The target was a C-GCAxxG-C-C family protein from Bacteroidia.

Target sequence: MEIKRSEQAKETFASGFNCAQSVLSTYGKEYFKNEADALRMASGFGAGMSYRGEVCGAVTAALMVLGLKHGFDKLEDKDAFIEKSRTLIEQFEKENGSILCRKLLCVDVNTPDGLAEARENGLFRKTCPRYIESACNLLEDTL

Starting minibinder sequence: NAAEERLRAFLRRIAEGFSRMDGFDPPIAREAYRLVDEGRLDEAIELMEEEMPGARRLAEQVLAQ

Predicted structure:
């Protein structure tokens, strides 16, 4: 029985990996020689780029997956790819209100108080699975 | 049985995941570990679903494997 990739990504997240590792390791299986390479590559993108509250790791990983499938390695193909990537980003924003971790969590994890609040109230585990699923569903529509 | 063994191992991983996400030594992770270690797996799933929406479905998928 085949398990949806969004569910696989959420399982990886539930095990303690960040949202970017979760998306990239799930969708990148056919592109990486081993899962560890995807996990290592995505390591710095959790909590909006290493707790900076910047771009959500599920979004950045989705763009990396999009690049693996549809990316350009010839300059004449650039515009077609950028159109796809911008569409994915805009659809994520429309569904979720922002692409920024600090906005999605409603706390600024790039401050000691904001990070403490997020951890103490379990905001990562309570909210990030929804954004992982959103990014995965957008990938399923685009890949 | 084998399905219960997979579920117990999975729930331990999720409790570890809570510990990693909530920072140092969080009370929710400690409670999850306790329920799993005591074999109270349905209660562990209920706690985890309350604290991370979607956990029950993940547990159901582990049992179905």
């Amino acid at each position: 029985m085949e398990i949806k990739r969004s569910e696989q990504a959420k399982e990886t997240f539930a095990s303690g990996f960040n949202c970017a590792q979760s998306v990239l390791s799930t969708y990148g299986k056919e592109y990486f020689k081993n899962e560890a390479d995807a996990l290592r590559m995505a390591s710095g993108f959790g909590a909006g780029m290493s707790y900076r509250g910047e771009v959500c790791g599920a979004v950045t990983a989705a763009l990396m997956v999009l690049g693996l499938k549809h990316g350009f390695d010839k300059l004449e193909d650039k515009d077609a790819f950028i159109e796809k990537s911008r569409t994915l980003i805009e659809q994520f924003e429309k569904e979720n209100g922002s692409i920024l971790c600090r906005k999605l969590l409603c706390v600024d994890v790039n401050t000691p108080d904001g990070l403490a609040e997020a951890r103490e109230n379990g905001l990562f585990r309570k909210t990030c699975p929804r954004y992982i699923e959103s990014a995965c569903n957008l990938l399923e529509d685009t890949l | 049985n084998a399905a219960e063994e997979r579920l117990r191992a999975f729930l331990r991983r999720i409790a570890e995941g809570f510990s990693r996400m909530d920072g140092f030594d969080p009370p929710i992770a400690r409670e999850a570990y306790r329920l799993v270690d005591e074999g109270r797996l349905d209660e562990a799933i209920e706690l985890m679903e309350e604290e991370m929406p979607g956990a029950r479905r993940l547990a159901e998928q582990v049992l179905a494997q």

Nothing was measured in the lab; all structures and effects on binding were computed predictions.

## Round 1: L58T

The starting design served as the first template. L58T replaced a leucine in its fourth helix that lay against the target's Glu7 and Glu11. Predicted affinity after the swap stood far below that of the template. No reliable complex emerged, but threonine, shorter and more polar, probably could not cover the glutamates' hydrocarbon stems as leucine had.

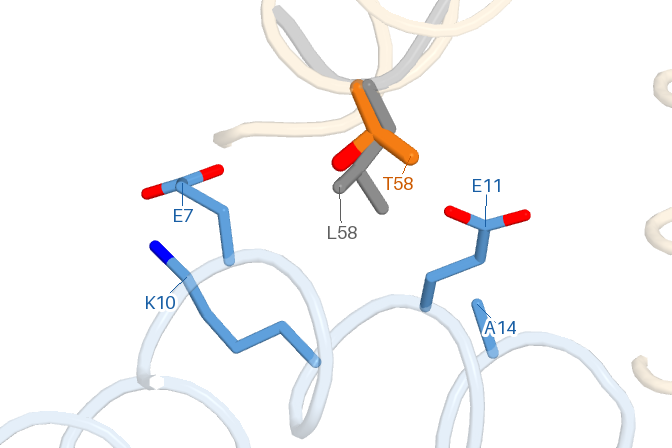
L58T overlaid on the template's pose near target Glu7, Lys10, Glu11 and Ala14, with the old side chain gray, the new one orange and target residues blue. In every panel, a dashed line is a polar contact in that particular model; a bond that most other predictions lack is treated as absent in the text.

## Round 2: R13K, I14V

In the binder's first helix, R13K replaced an arginine that formed a salt bridge with target Glu11 and a hydrogen bond with Ser15, while I14V shortened a residue resting on target Ala14. What the pair did to modelled binding was strengthen it, and this design became the template. Lys13 lay against target Ser15 without the salt bridge, and Val14 only grazed Ala14. These sparser contacts did not explain the gain, and neither swap could be credited alone.

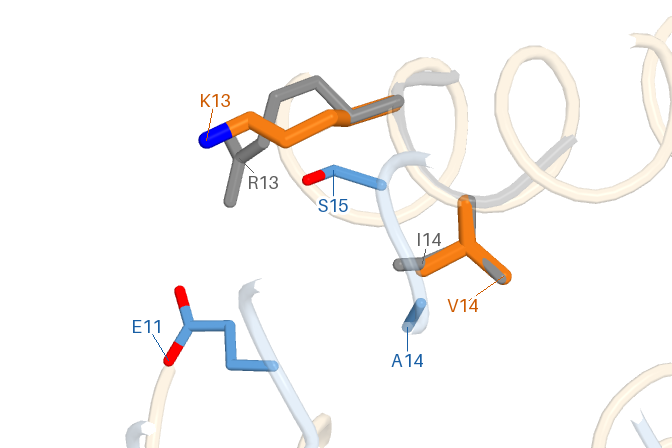
R13K and I14V with target Glu11, Ala14 and Ser15.

## Round 3: R57N

R57N changed a fourth-helix arginine that only brushed target Glu7. Following the swap, the target was predicted to be bound far worse than by the template. The variant could not be placed with confidence. So light a contact hardly accounted for the loss, though arginine's attraction to the glutamate, or its greater tendency to form a helix, may have mattered.

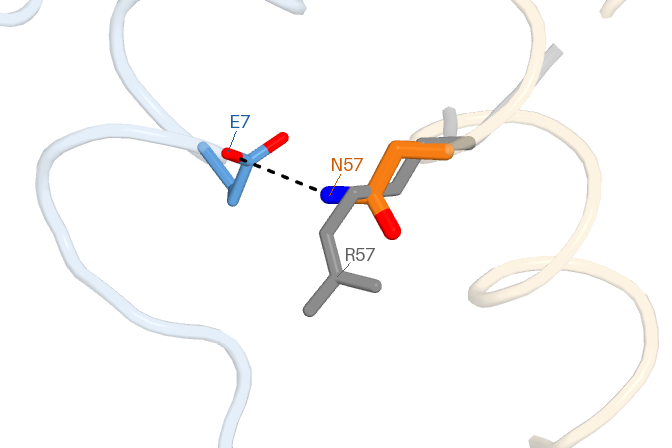
R57N with target Glu7.

## Round 4: D22Q, P53W, A64M

D22Q replaced an aspartate salt-bridged to target Arg125, P53W a loop proline resting on target Lys126, and A64M an alanine with no lasting target contact. Per the model, the three swaps sharply lowered affinity.

Gln22 merely skimmed target Arg119, Gly122 and Arg125. Trp53 made a backbone-to-backbone hydrogen bond with target Arg125 and lay across Pro129, Arg130 and Glu133. Binder Arg57 gained a salt bridge to Glu133 but came near the like-charged target Lys10, which binder Leu58 now touched. The lost charge pair at position 22 and the new repulsion may have outweighed the added contacts.

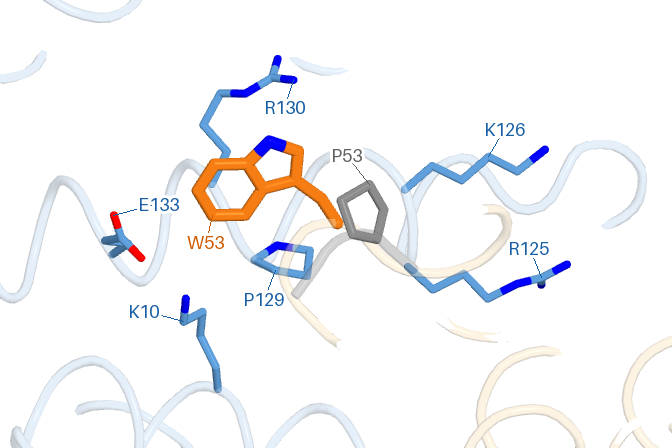
P53W with target Lys10, Arg125, Lys126, Pro129, Arg130 and Glu133.

## Round 5: R57Q

R57Q put glutamine in place of the binder arginine that grazed target Glu7. Computed affinity afterward stood far below the template's, and no dependable binding geometry was found. Glutamine is longer than asparagine and better suited to a helix, so the shared loss pointed toward a need for arginine's charge or reach.

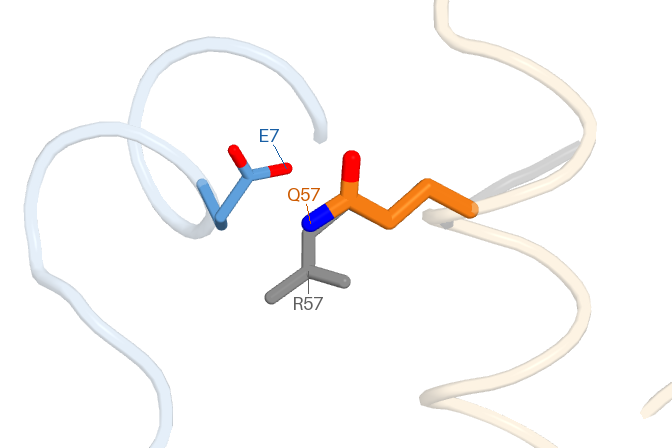
R57Q with target Glu7.

## Round 6: Q61N

Q61N shortened a fourth-helix glutamine that lay against target Ile3 and Glu7. Its predicted effect was to strengthen binding, and the swap joined the template. Asn61 still touched Ile3 and now hydrogen-bonded to Glu7, while binder Leu58 gained contact with target Lys10. The shorter side chain probably held its amide at a better distance from the carboxylate.

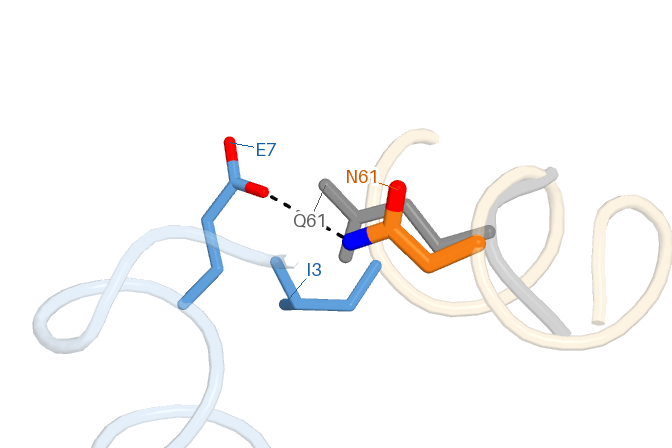
Q61N with target Ile3 and Glu7.

## Round 7: P26S, I28V, Y33F

P26S fell in a binder loop, and I28V and Y33F in the second helix. Of the old residues, only Ile28 consistently touched the target, at Arg125. Following these swaps, the target was expected to be bound better than by the template, and all three were carried forward. Val28 stayed against Arg125, while Ser26 and Phe33 remained off the interface. The contacts left the gain unexplained.

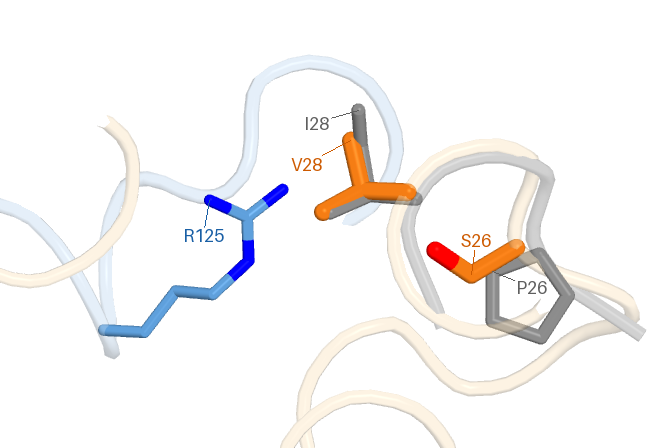
I28V and P26S with target Arg125.

## Round 8: K13H, E51Q, L58F

K13H changed the lysine beside target Ser15, and L58F the leucine covering target Glu7, Lys10 and Glu11. E51Q neutralized a third-helix glutamate that had salt bridges to target Arg125 and Lys126 and a backbone hydrogen bond to Arg125. Per the model, the combination greatly reduced affinity. It yielded no trustworthy complex. Lost charge at position 51 and crowding at 58 were both plausible causes, but neither was isolated.

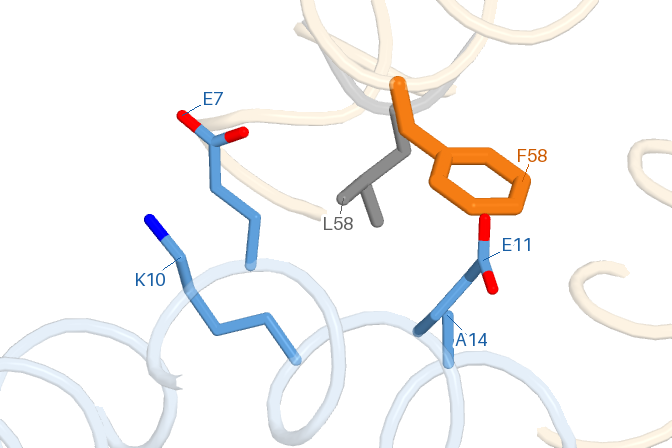
L58F overlaid on the template's pose, with target Glu7, Lys10, Glu11 and Ala14.

## Round 9: E51Y, N61A

E51Y replaced the glutamate paired with target Arg125 and Lys126, and N61A the asparagine that touched target Ile3 and hydrogen-bonded to Glu7. Predicted affinity after these swaps fell far below that of the template. The binder's placement was uncertain. Tyrosine could not supply the salt bridges, nor alanine the side-chain hydrogen bond, so either swap may have contributed.

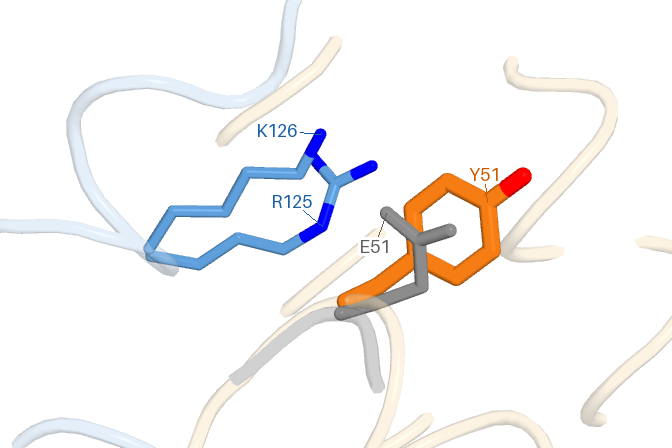
E51Y with target Arg125 and Lys126.

## Round 10: F24P, V28T, F33L

V28T altered the valine resting on target Arg125, while F24P and F33L replaced loop and second-helix phenylalanines with no regular target contact. What they did to computed binding was leave it about as it was, so the template was retained. Thr28 kept the packing and added a hydrogen bond to Arg125; Pro24 and Leu33 stayed clear of the target. The extra bond may only have repaid the cost of taking a hydroxyl out of water.

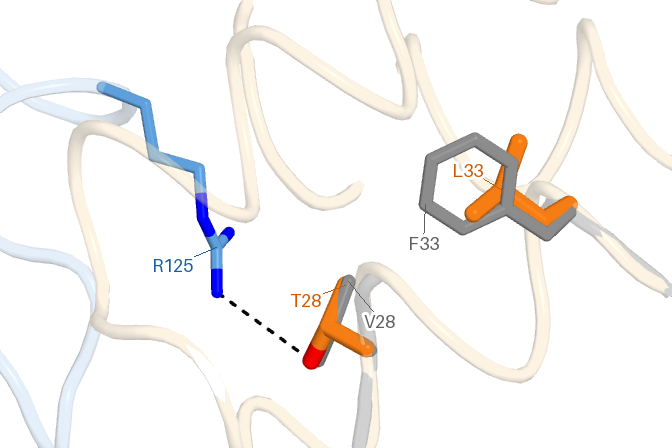
V28T and F33L with target Arg125.

## Round 11: F10Y, G17K, L58F

In the first helix, F10Y modified the ring lying on target Glu11, and G17K replaced a glycine that skimmed target Ala14, Ser15 and Gly16. L58F again changed the leucine over target Glu7, Lys10 and Glu11. Following the swaps, the target was predicted to be held far more weakly than by the template. No convincing pose resulted. All three added bulk near the target and may have kept the surfaces apart. Shared with round 8, L58F was a suspect, though it was not tested alone.

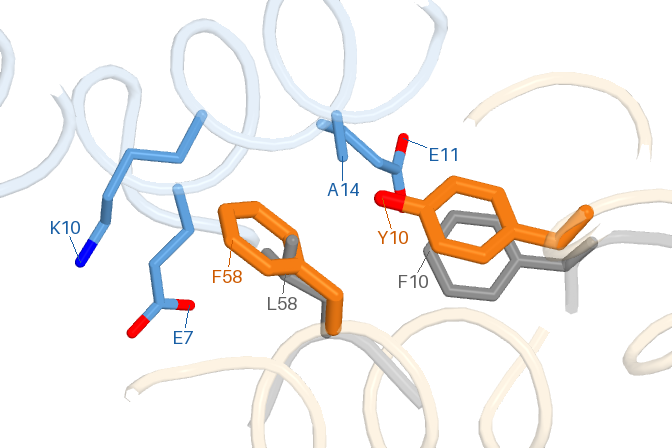
L58F and F10Y overlaid on the template's pose, with target Glu7, Lys10, Glu11 and Ala14.

## Round 12: F24M, A64G

F24M changed the loop phenylalanine outside the interface, and A64G a fourth-helix alanine that now brushed target Met1. Per the model, the pair probably did not alter affinity, and the template stayed. Neither new residue kept contact with the target, suggesting that the touch on Met1 was worth little.

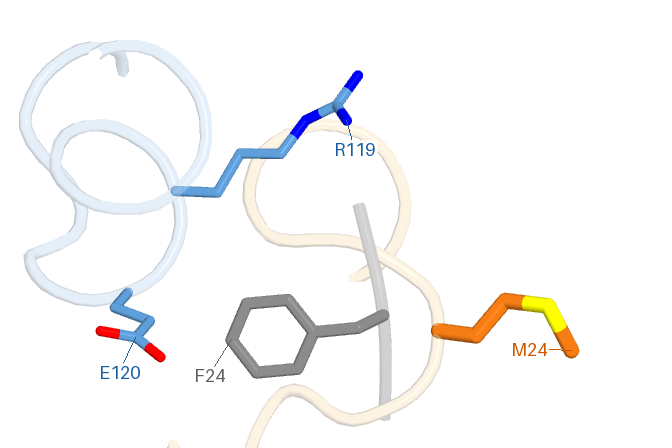
F24M with target Arg119 and Glu120.

## Round 13: F10I

F10I exchanged the binder ring on target Glu11 for a smaller, branched side chain. Modelled affinity after the swap stood far below the template's. Ile10 still touched Glu11, but binder Leu58 lost contact with target Glu7 and Lys10, and binder Asn61 lost its hydrogen bond to Glu7. Phe10 therefore seemed to help seat the fourth helix, a job for which hydrophobicity alone was apparently insufficient.

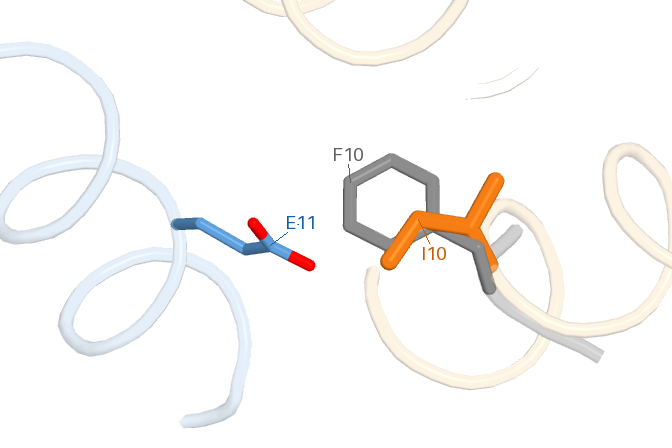
F10I with target Glu11.

## Round 14: F10R, F18Y, F24D

F10R, F18Y and F24D replaced binder phenylalanines that lay, respectively, on target Glu11, on target Arg125 and outside the interface. Their predicted effect was to weaken binding severely.

Arg10 hydrogen-bonded to target Ser15 and the backbone of Glu11, Tyr18 stayed on Arg125, and Asp24 found no stable partner. Binder Met52 gained contact with target Phe13, but binder Lys13, Pro53 and Leu58 came away from target Ser15, Lys126 and Glu7, respectively. As with F10I, removing the ring at position 10 may have disturbed packing elsewhere, although the other swaps could have shared the blame.

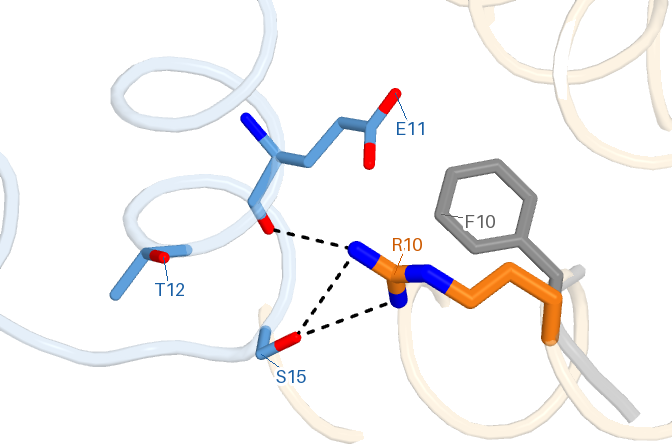
F10R with target Glu11, Thr12 and Ser15.

## Round 15: G23V, F24L

G23V and F24L changed neighboring binder loop residues, neither in sustained contact with the target. Following them, the target was expected to be bound worse than by the template. Val23 reached target Arg119, while Leu24 remained unengaged. Since other designs had tolerated changes at position 24, the likelier cause was the loss of glycine, which permits backbone shapes that valine resists.

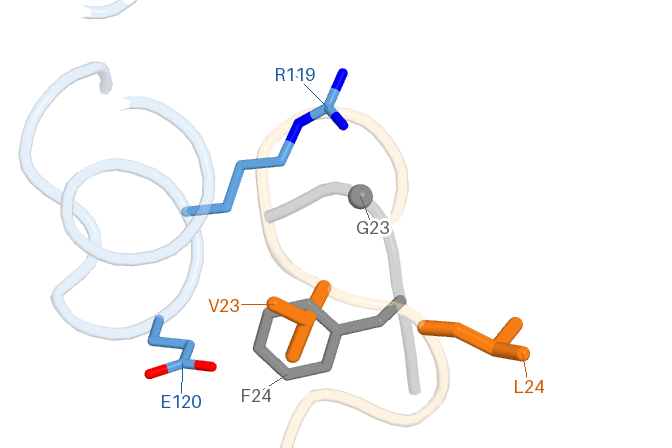
G23V and F24L with target Arg119 and Glu120.

## Round 16: G23D, R57H, A64F

G23D replaced the same loop glycine, and A64F the alanine grazing target Met1. R57H replaced an arginine that, in this template, lay against target Glu7 and formed a salt bridge with it. Per the model, these swaps cut affinity steeply. The bound arrangement was too uncertain to read. Histidine is shorter than arginine and mostly neutral, so the loss fitted the earlier results at position 57, without clearing the other swaps.

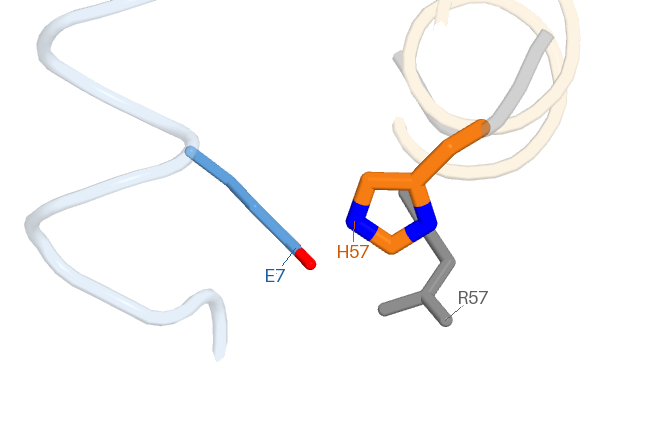
R57H overlaid on the template's pose, with target Glu7.

## Round 17: K13S

K13S shortened the binder lysine that rested on target Ser15. Predicted affinity afterward stood about level with that of the template, which was kept. Ser13 made only glancing contact with target Ala14 and Ser15, so neither length nor positive charge appeared necessary here.

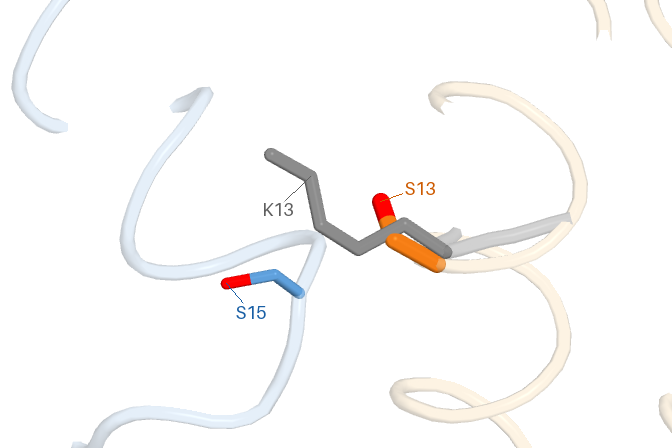
K13S with target Ser15.

## Round 18: K13R, R20L, F24W

K13R restored arginine in place of the lysine on target Ser15. R20L changed a first-helix arginine that brushed the same serine, and F24W enlarged the loop ring outside the interface. What the swaps did to modelled binding was leave it essentially unchanged, and they were not adopted. Arg13 regained its salt bridge to target Glu11, Leu20 skimmed target Ser15 and Gly16, and Trp24 made no lasting contact. The bridge seemed to add little, perhaps because water competed for both charges.

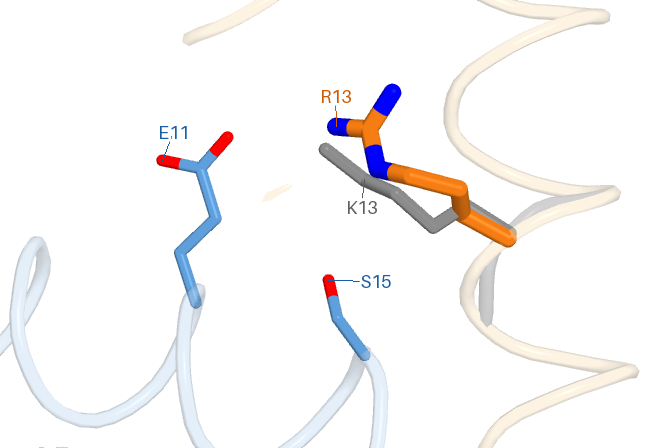
K13R with target Glu11 and Ser15.

## The resulting design

The best design was the template from round 7, carrying R13K, I14V, P26S, I28V, Y33F and Q61N. It was predicted to bind far better than the starting design, with a confidently modelled interface.

Final sequence: NAAEERLRAFLRKVAEGFSRMDGFDSPVAREAFRLVDEGRLDEAIELMEEEMPGARRLAENVLAQ

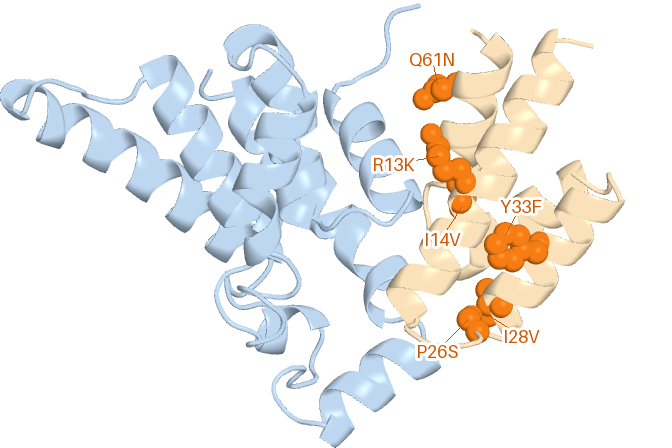
The final complex, with the target pale blue, the binder pale orange and side chains that differ from the start as orange spheres.

## What the target favored

The predictions favored a binder that met two oppositely charged patches with complementary charge and close packing. At the target's basic Arg125 and Lys126, the binder's acidic Glu51 paired with both and Asp22 with Arg125. Nonpolar Phe18, Met21, Val28 and Met52 of the binder surrounded Arg125, and Pro53 lay on Lys126. Met21 also reached target Phe13, and Met52 target Ala14 and Pro129. Every design lacking either acid had much weaker predicted binding, although each carried other swaps too.

At the target's acidic Glu7 and Glu11, the predictions favored phenylalanine at binder position 10, a long, positive arginine at 57, leucine at 58 and a short, hydrogen-bonding asparagine at 61. Single swaps supported all four choices. Binder position 13 accepted serine as readily as lysine, and positions 20, 24, 28, 33 and 64 tolerated some changes in combination.

The predictions argued against neutral side chains at 57, a small polar one at 58 and removing the ring at 10. Less conclusively, they disfavored losing the acids at 22 and 51, adding bulk at 17, 53 or 58, and replacing Gly23. New contacts did not rescue designs that gave up established charge pairs at Arg125 or packing around Glu7.